Designing a minibinder against sulfite reductase

The starting design is a helical minibinder of 90 residues that lays its third helix across a sulfite reductase from Alphaproteobacteria. The target sequence may represent a single domain of that enzyme. All structures and binding effects described here are computed, not measured.

Target: MSLQVVTANRLDDGLVVFLTSDGSWSENINDARTAEGKEAADALLAEASAPELDIVIVGPYLIDVEQQGSDLMPTKYREVLRTKGPSVREDLGYQAV

Starting design: SNFMTVREFLNAAKNSDDPAKFYRALIEMLDEAAKSNDALIVEKRLIDLEEMLAHLEKHVRHKGQKVPDYLKREVDEGFKRVREKLAALQ

Modelled complex:
């Protein structure tokens, strides 16, 4: 029914990343490992919450996605905004005056 | 006034021995975000600020640094105000 992925921010550079099938972290949501259903999603999040990842990523959590052809799209607009990285427009960023 | 960019904040916080400076910066940024009447702007700034705080807290913990409780409370109150502003605009 619902399809979920794990997202976080990479500790080193702050970029939005997604947990892949091989346990690595990719900036491309289309590389994300998907989980269908609560049990699979909880297991995926538990993998992302492993103590050794404390120095790799920040704030792992589940988000809902839809499959759109070969692409994954978050269902909530706030998560779509996150895939664009930190605010890149000067008038929307903290350097704007 | 001029604020640090998100990237400048994350990099500076990673390398700093003075976390209170960054908590105070967050408080100022939260106050400024709450002034906007544009829901998209408020939401984008809220997302950035949430991520900046999470990074700051992780760096503080990794370094064993201490942050005065009143600054943590002021940050929490700032987030509450921004979230309430966003809810009112939607």
């Amino acid at each position: 029914m619902s399809l979920q992925v794990v997202t976080a921010n990479r500790l080193d550079d702050g970029l939005v990343v997604f947990l892949t099938s091989d346990g690595s972290w990719s900036e491309n949501i289309n590389d994300a490992r998907t989980a269908e259903g609560k049990e699979a999603a909880d297991a995926l999040l538990a993998e992302a919450s492993a103590p050794e990842l404390d120095i790799v990523i920040v704030g792992p959590y589940l988000i809902d996605v839809e499959q759109q052809g070969s692409d994954l799209m978050p269902t909530k607009y706030r998560e779509v905004l996150r895939t664009k990285g930190p605010s890149v427009r000067e008038d929307l960023g903290y350097q704007a005056v | 006034s001029n604020f640090m960019t998100v990237r400048e904040f994350l990099n500076a916080a990673k390398n700093s021995d003075d976390p209170a400076k960054f908590y105070r910066a967050l408080i100022e940024m939260l106050d400024e975000a709450a002034k906007s009447n544009d829901a998209l702007i408020v939401e984008k700034r809220l997302i950035d600020l949430e991520e900046m705080l999470a990074h700051l807290e992780k760096h503080v913990r990794h370094k064993g640094q201490k942050v005065p409780d009143y600054l943590k409370r002021e940050v929490d109150e700032g987030f509450k105000r921004v979230r309430e502003k966003l809810a009112a605009l939607q």

At one end of helix 3, binder Leu40 and Ile47 rest against the target helix carrying Tyr77, Arg78, Leu81 and Arg82. In the middle, binder Glu50 and Glu51 pair with those arginines. Farther along, binder His55, Lys58, His59 and His62 meet the surface around target Leu11 and Asp54. Every mutation is in the binder, and each design is built on and compared with the baseline, the best design so far.

1. What happens with p.Lys14Gln and p.His59Leu, given that Lys14 grazes target Asp12 and His59 rests against target Leu11? Result: The predicted effect is strongly negative, and the binder cannot be placed reliably. Losing a positive charge near an acidic loop could matter, as could losing the histidine ring, but the two are not separated.

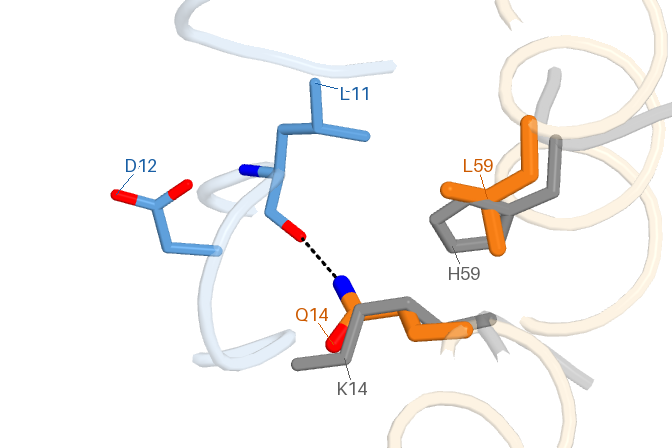
The sites of p.Lys14Gln and p.His59Leu, with old side chains in gray, new ones in orange, and target Leu11 and Asp12 in blue. Throughout, dashed lines are the polar contacts of just the one model drawn; some don't hold up in repeat predictions, and the text doesn't count them.

2. Binder Arg45 lies against target Tyr94, Glu51 bonds to target Asn9 and Arg82, and Lys58 contacts target Leu11, Asp54 and the Ile57 backbone. How do p.Arg45His, p.Glu51Phe and p.Lys58Met fare? Result: The design comes out far behind in the prediction, with no dependable binding position. Phenylalanine and methionine cannot reproduce the old salt bridges, which plausibly contributes.

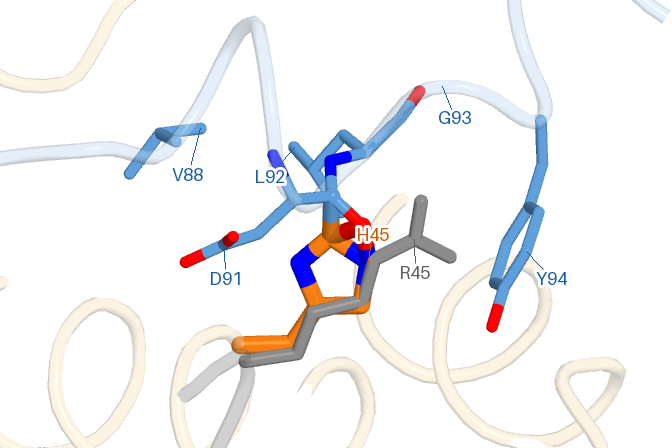
The p.Arg45His site with target Val88, Leu92 and Tyr94.

3. Binder Asp48 hydrogen-bonds to target Ser87. What does p.Asp48Val do? Result: The binder is predicted to bind more weakly, and its placement becomes uncertain. A valine side chain cannot accept a hydrogen bond, so the polar link is probably useful.

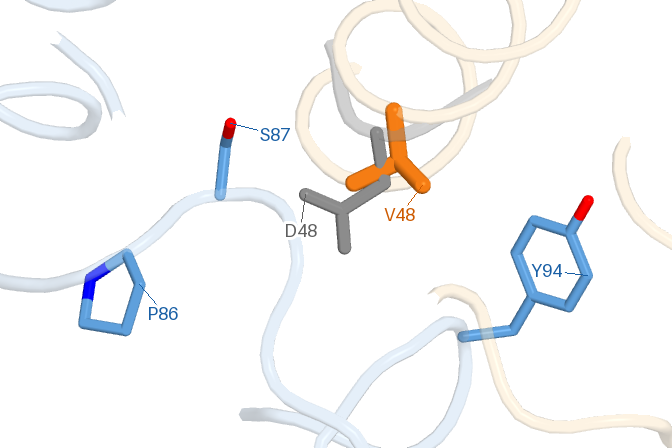
The p.Asp48Val site with target Pro86, Ser87 and Tyr94.

4. Binder Glu43 leans on target Leu81. What follows from p.Glu43Leu? Result: The modelled interface improves, and this design becomes the baseline. Leu43 keeps the contact with target Leu81 and also reaches Tyr77 and Arg78. A nonpolar side chain likely suits this patch of ring and hydrocarbon atoms better than a carboxylate, which is costly to pull out of water.

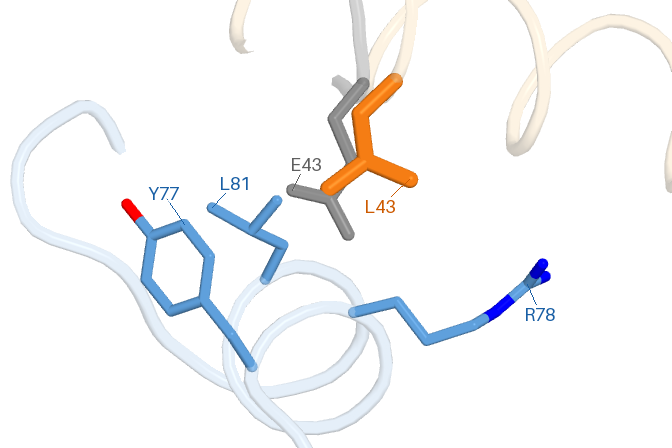
The p.Glu43Leu site with target Tyr77, Arg78 and Leu81.

5. Binder Arg7 has no lasting contact, while Glu50 forms a salt bridge with target Arg78. Where do p.Arg7Lys and p.Glu50Ile lead? Result: The design is predicted to bind much more weakly, and no trustworthy arrangement emerges. Removal of the salt bridge is the likelier cause, although neither mutation is tested alone.

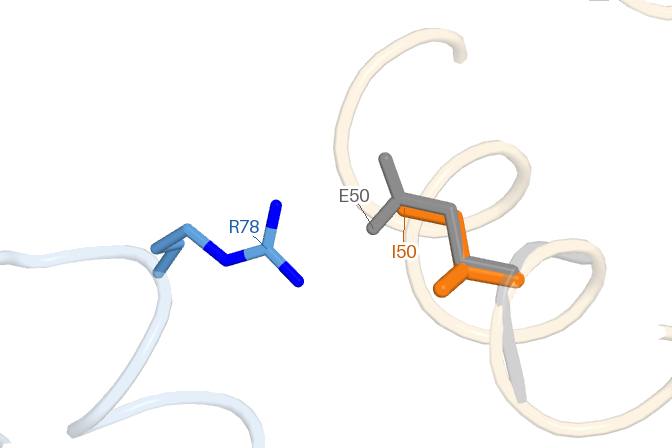
The p.Glu50Ile site near target Arg78, with the variant superimposed on the earlier pose.

6. Binder Leu10 brushes target Gly14, Glu51 bonds to target Asn9 and Arg82, and His55 touches target Asn9, Leu11 and Val58 while bonding to the Arg10 backbone. What of p.Leu10Glu, p.Glu51His and p.His55Tyr? Result: The modelled interface deteriorates sharply, leaving the new contacts unknown. A ring at position 51 may fit poorly, but any of the mutations could be responsible.

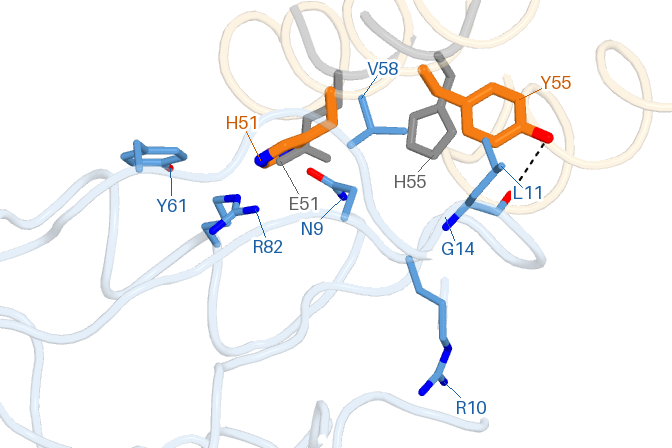
The p.Glu51His and p.His55Tyr sites with target Asn9, Leu11, Val58 and Arg82.

7. Binder Glu28 and Asp31, in helix 2, make no regular contact with the target. What is the effect of p.Glu28Gly and p.Asp31Arg? Result: This design falls far behind in the prediction. The binder shifts, yet neither new residue engages the target, so direct contacts do not explain the loss. Glycine may destabilize the helix, or the altered charge may matter.

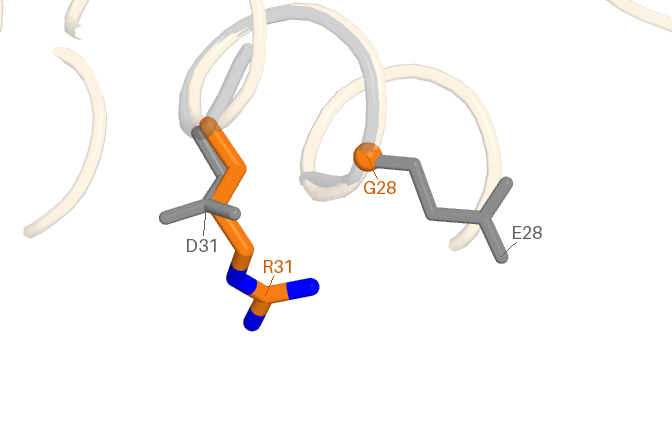
The p.Glu28Gly and p.Asp31Arg sites, with the old binder superimposed on the new pose.

8. Binder His55 sits among target Asn9, Arg10, Leu11 and Val58, and Arg61 pairs with target Asp54. How do p.His55Asp and p.Arg61Gly compare with the baseline? Result: The predicted effect is negative and large, with no reliable docking. Aspartate may be ill suited to a partly nonpolar site, and glycine may loosen the end of the helix.

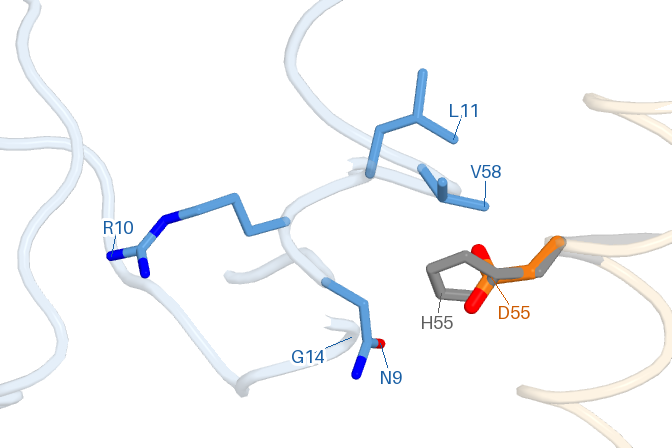
The p.His55Asp site near target Asn9, Leu11 and Val58, with the variant overlaid on the earlier pose.

9. Binder Leu40 touches target Tyr77 and Leu81, while Ile47 nestles against target Arg78, Leu81 and Arg82. What comes of p.Leu40Tyr with p.Ile47Ala? Result: Much weaker binding is predicted, and the binder's position is unresolved. Alanine probably leaves a gap where isoleucine sat, though the bulkier tyrosine may contribute.

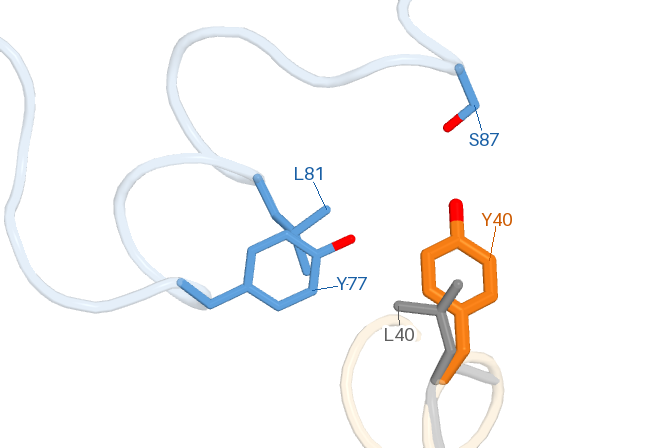
The p.Leu40Tyr site near target Tyr77, Leu81 and Ser87, with the variant overlaid on the earlier pose.

10. Binder Glu51 hydrogen-bonds to target Asn9 and forms a salt bridge with target Arg82. What does p.Glu51Tyr do by itself? Result: The modelled interface deteriorates greatly. Tyr51 touches target Asn9 and Gly14 but makes neither polar link. Binder His55 also loses target Asn9 and the Arg10 backbone, and binder Leu40 loses target Tyr77. The site seems to need a slimmer hydrogen-bonding group.

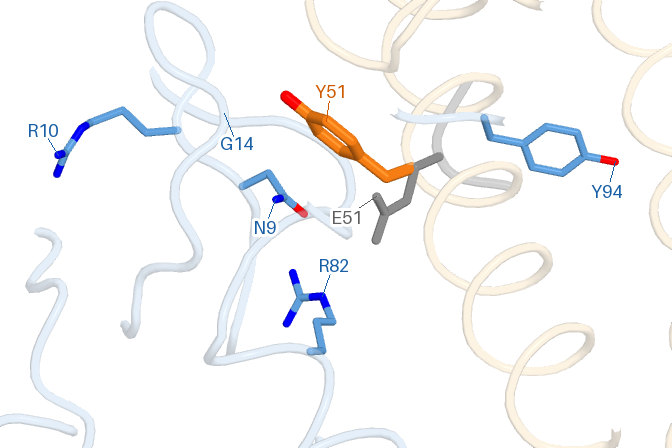
The p.Glu51Tyr site with target Asn9, Gly14 and Arg82.

11. Binder Ile47 lies against target Arg78, Leu81 and Arg82, Glu50 pairs with that same Arg78, and Ala54 just reaches target Val58. How do p.Ile47Asn, p.Glu50Leu and p.Ala54Met turn out? Result: The design comes out far behind in the prediction and has no well-defined placement. Giving up nonpolar packing and a neighboring salt bridge together is a plausible cause.

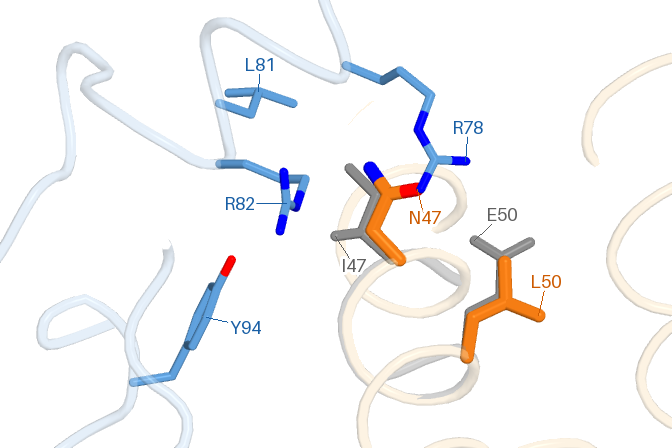
The p.Ile47Asn and p.Glu50Leu sites near target Arg78, Leu81 and Arg82, with the variant overlaid on the earlier pose.

12. Binder Leu10 skims target Gly14, and His55 contacts target Asn9, Leu11, Val58 and the Arg10 backbone. What happens with p.Leu10Val and p.His55Trp? Result: The design is predicted to bind much more tightly and becomes the baseline. The binder repositions, with Val10 against target Asp13 and Trp55 lying on target Leu11 and hydrogen-bonding to its backbone. Binder Val6 now meets target Gly14, and binder Lys14 bonds to the backbone of target Asp12. Drawing helix 1 onto this loop may explain the gain, which belongs to the pair.

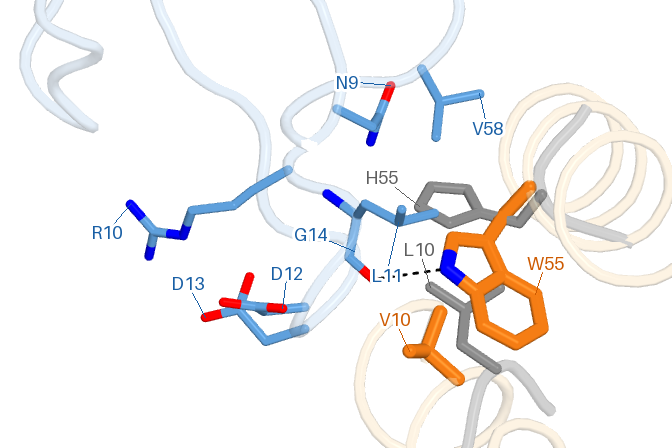
The p.His55Trp and p.Leu10Val sites with target Asn9 through Gly14 and Val58.

13. Binder Arg45 now has no persistent partner, while Ile47 still meets target Arg78, Leu81 and Arg82. What do p.Arg45Tyr and p.Ile47Glu bring? Result: The predicted effect is strongly negative. Tyr45 grazes target Arg89, and Glu47 forms a salt bridge with target Arg78 but leaves Leu81 and Arg82. The binder moves, gaining some contacts and losing others, including the bond to target Asp12. An added charge pair apparently cannot replace the nonpolar packing, though position 45 may share the blame.

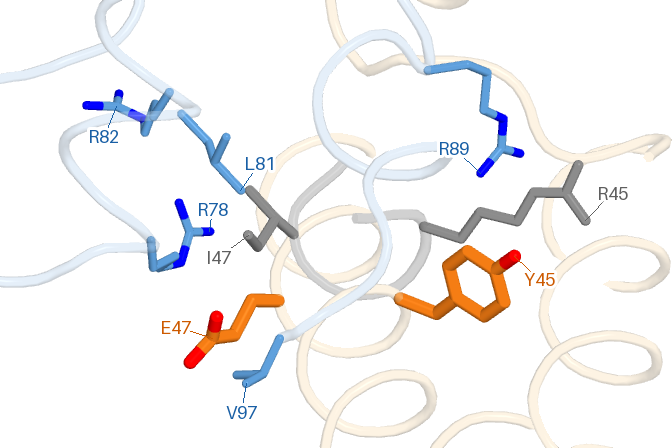
The p.Ile47Glu and p.Arg45Tyr sites with target Arg78, Leu81, Arg82 and Arg89.

14. Binder Arg61 forms a salt bridge with target Asp54. How does p.Arg61Lys fare? Result: The prediction is about level, and the baseline stays. Lys61 has no lasting contact, while binder Val10 picks up target Gly14 and binder Leu40 picks up target Leu81. The bridge appears dispensable, perhaps because binder Lys58 and His62 also engage that aspartate.

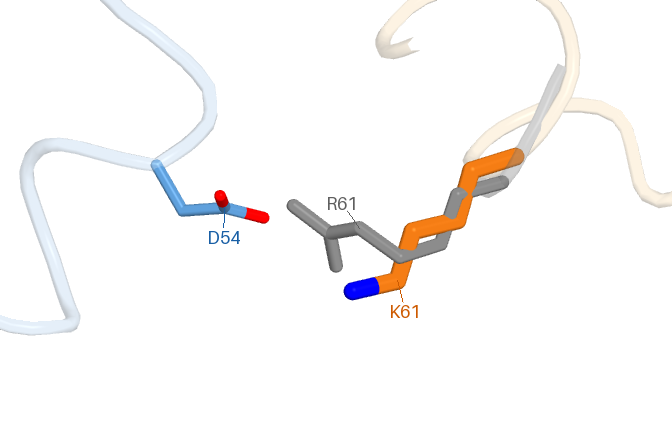
The p.Arg61Lys site with target Asp54.

15. Binder Leu40 rests on target Tyr77, and Arg61 pairs with target Asp54. What if p.Leu40Glu accompanies p.Arg61Lys? Result: The predicted effect is roughly neutral, and neither mutation is kept. Lys61 again lacks the bridge, while Glu40 hydrogen-bonds to target Tyr77. Tyrosine offers both a ring and a hydroxyl, which may let either kind of partner serve.

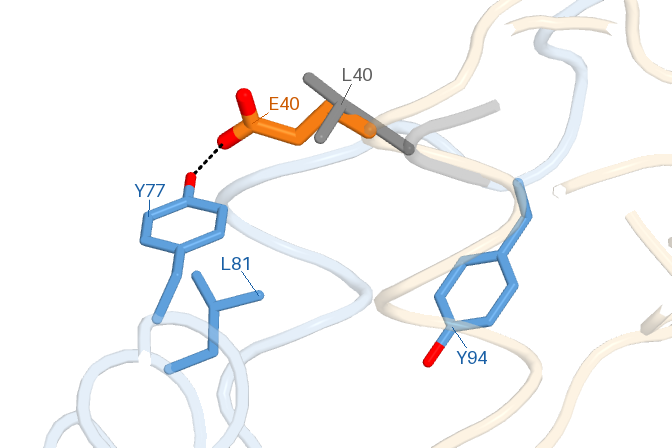
The p.Leu40Glu site with target Tyr77, Leu81 and Tyr94.

16. Binder Asp38, in a loop, lightly touches target Tyr94, and Ala54 does likewise with target Val58. Where do p.Asp38Phe and p.Ala54Ile lead? Result: The modelled interface deteriorates. Phe38 finds no steady partner, and Ile54 only brushes target Val58 and Gly59. Binder Lys58 trades target Leu11 for packing against Asp54 and Val58, binder Arg61 loses its bridge, and binder His62 leaves target Ile55. Extra bulk at binder position 54 may disturb this end of the helix.

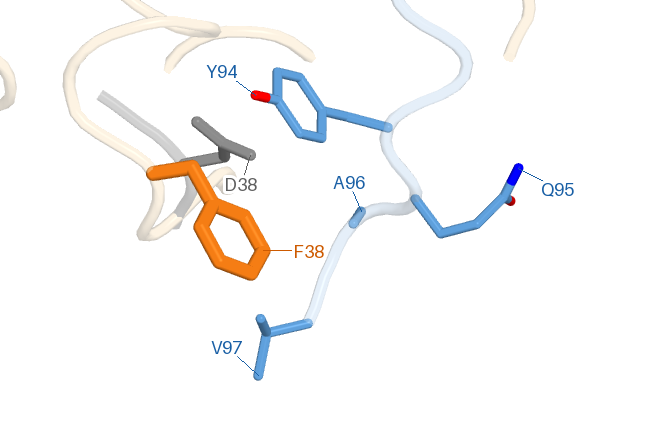
The p.Asp38Phe site with target Tyr94 through Val97.

17. Binder Thr5, in a loop, now lacks a regular contact, Glu51 bonds to target Asn9 and Arg82, and Trp55 holds target Leu11. What follows from p.Thr5Ser, p.Glu51Gln and p.Trp55Ile? Result: The design comes out ahead in the prediction and becomes the baseline. In a shifted arrangement, Ser5 grazes target Pro86, Gln51 hydrogen-bonds to target Asn9 and Arg82, and Ile55 fits against target Asn9, Gly14 and Val58. Binder Lys14 gains a salt bridge with target Asp12 and binder His59 bonds to the target Leu11 backbone, although binder Lys58 loses its bond to the target Asp54 backbone. Glutamine likely preserves glutamate's reach while isoleucine permits closer seating, but their contributions are not isolated.

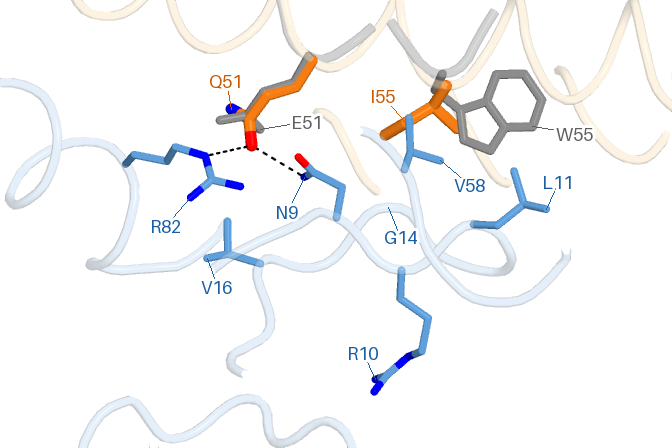
The p.Glu51Gln and p.Trp55Ile sites with target Asn9, Leu11, Gly14, Val58 and Arg82.

Design 17 is the best overall. It carries p.Thr5Ser, p.Leu10Val, p.Glu43Leu, p.Glu51Gln and p.His55Ile relative to the start, and is predicted to bind much more tightly, with a confidently modelled interface.

Final design: SNFMSVREFVNAAKNSDDPAKFYRALIEMLDEAAKSNDALIVLKRLIDLEQMLAILEKHVRHKGQKVPDYLKREVDEGFKRVREKLAALQ

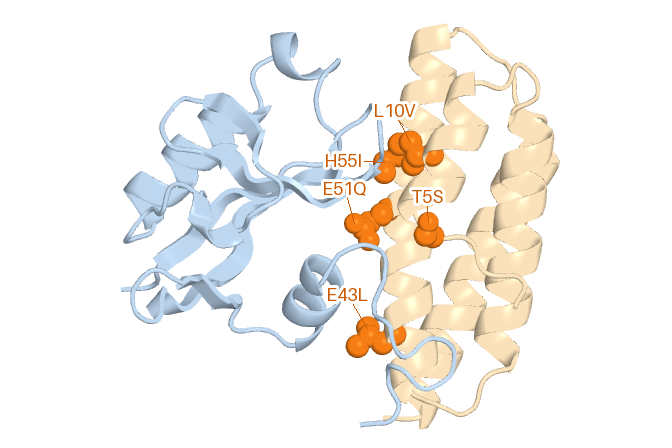
The final complex, with the target in pale blue, the binder in pale orange, and side chains that differ from the start as orange spheres.

What, then, does this target want? The predictions favor a helix that presents nonpolar Leu43 and Ile47 to the patch around target Leu81, with acidic Glu50 facing target Arg78. Binder position 51 is best served by a slender hydrogen-bonding partner for target Asn9 and Arg82, and it need not be charged. Hydrophobic residues at binder position 55 feature in the leading designs, while binder Lys58, His59 and His62 cover the region around target Leu11 and Asp54. From helix 1, compact Val10 and positively charged Lys14 complement the target loop from Asp12 to Gly14.

Binder positions 40 and 61 allow some variation. The predictions disfavor an aromatic ring at 51 and valine in place of Asp48. On the less direct evidence of combined mutations, they also disfavor small or polar residues at 47, loss of the acid at 50, and glycine within the helices.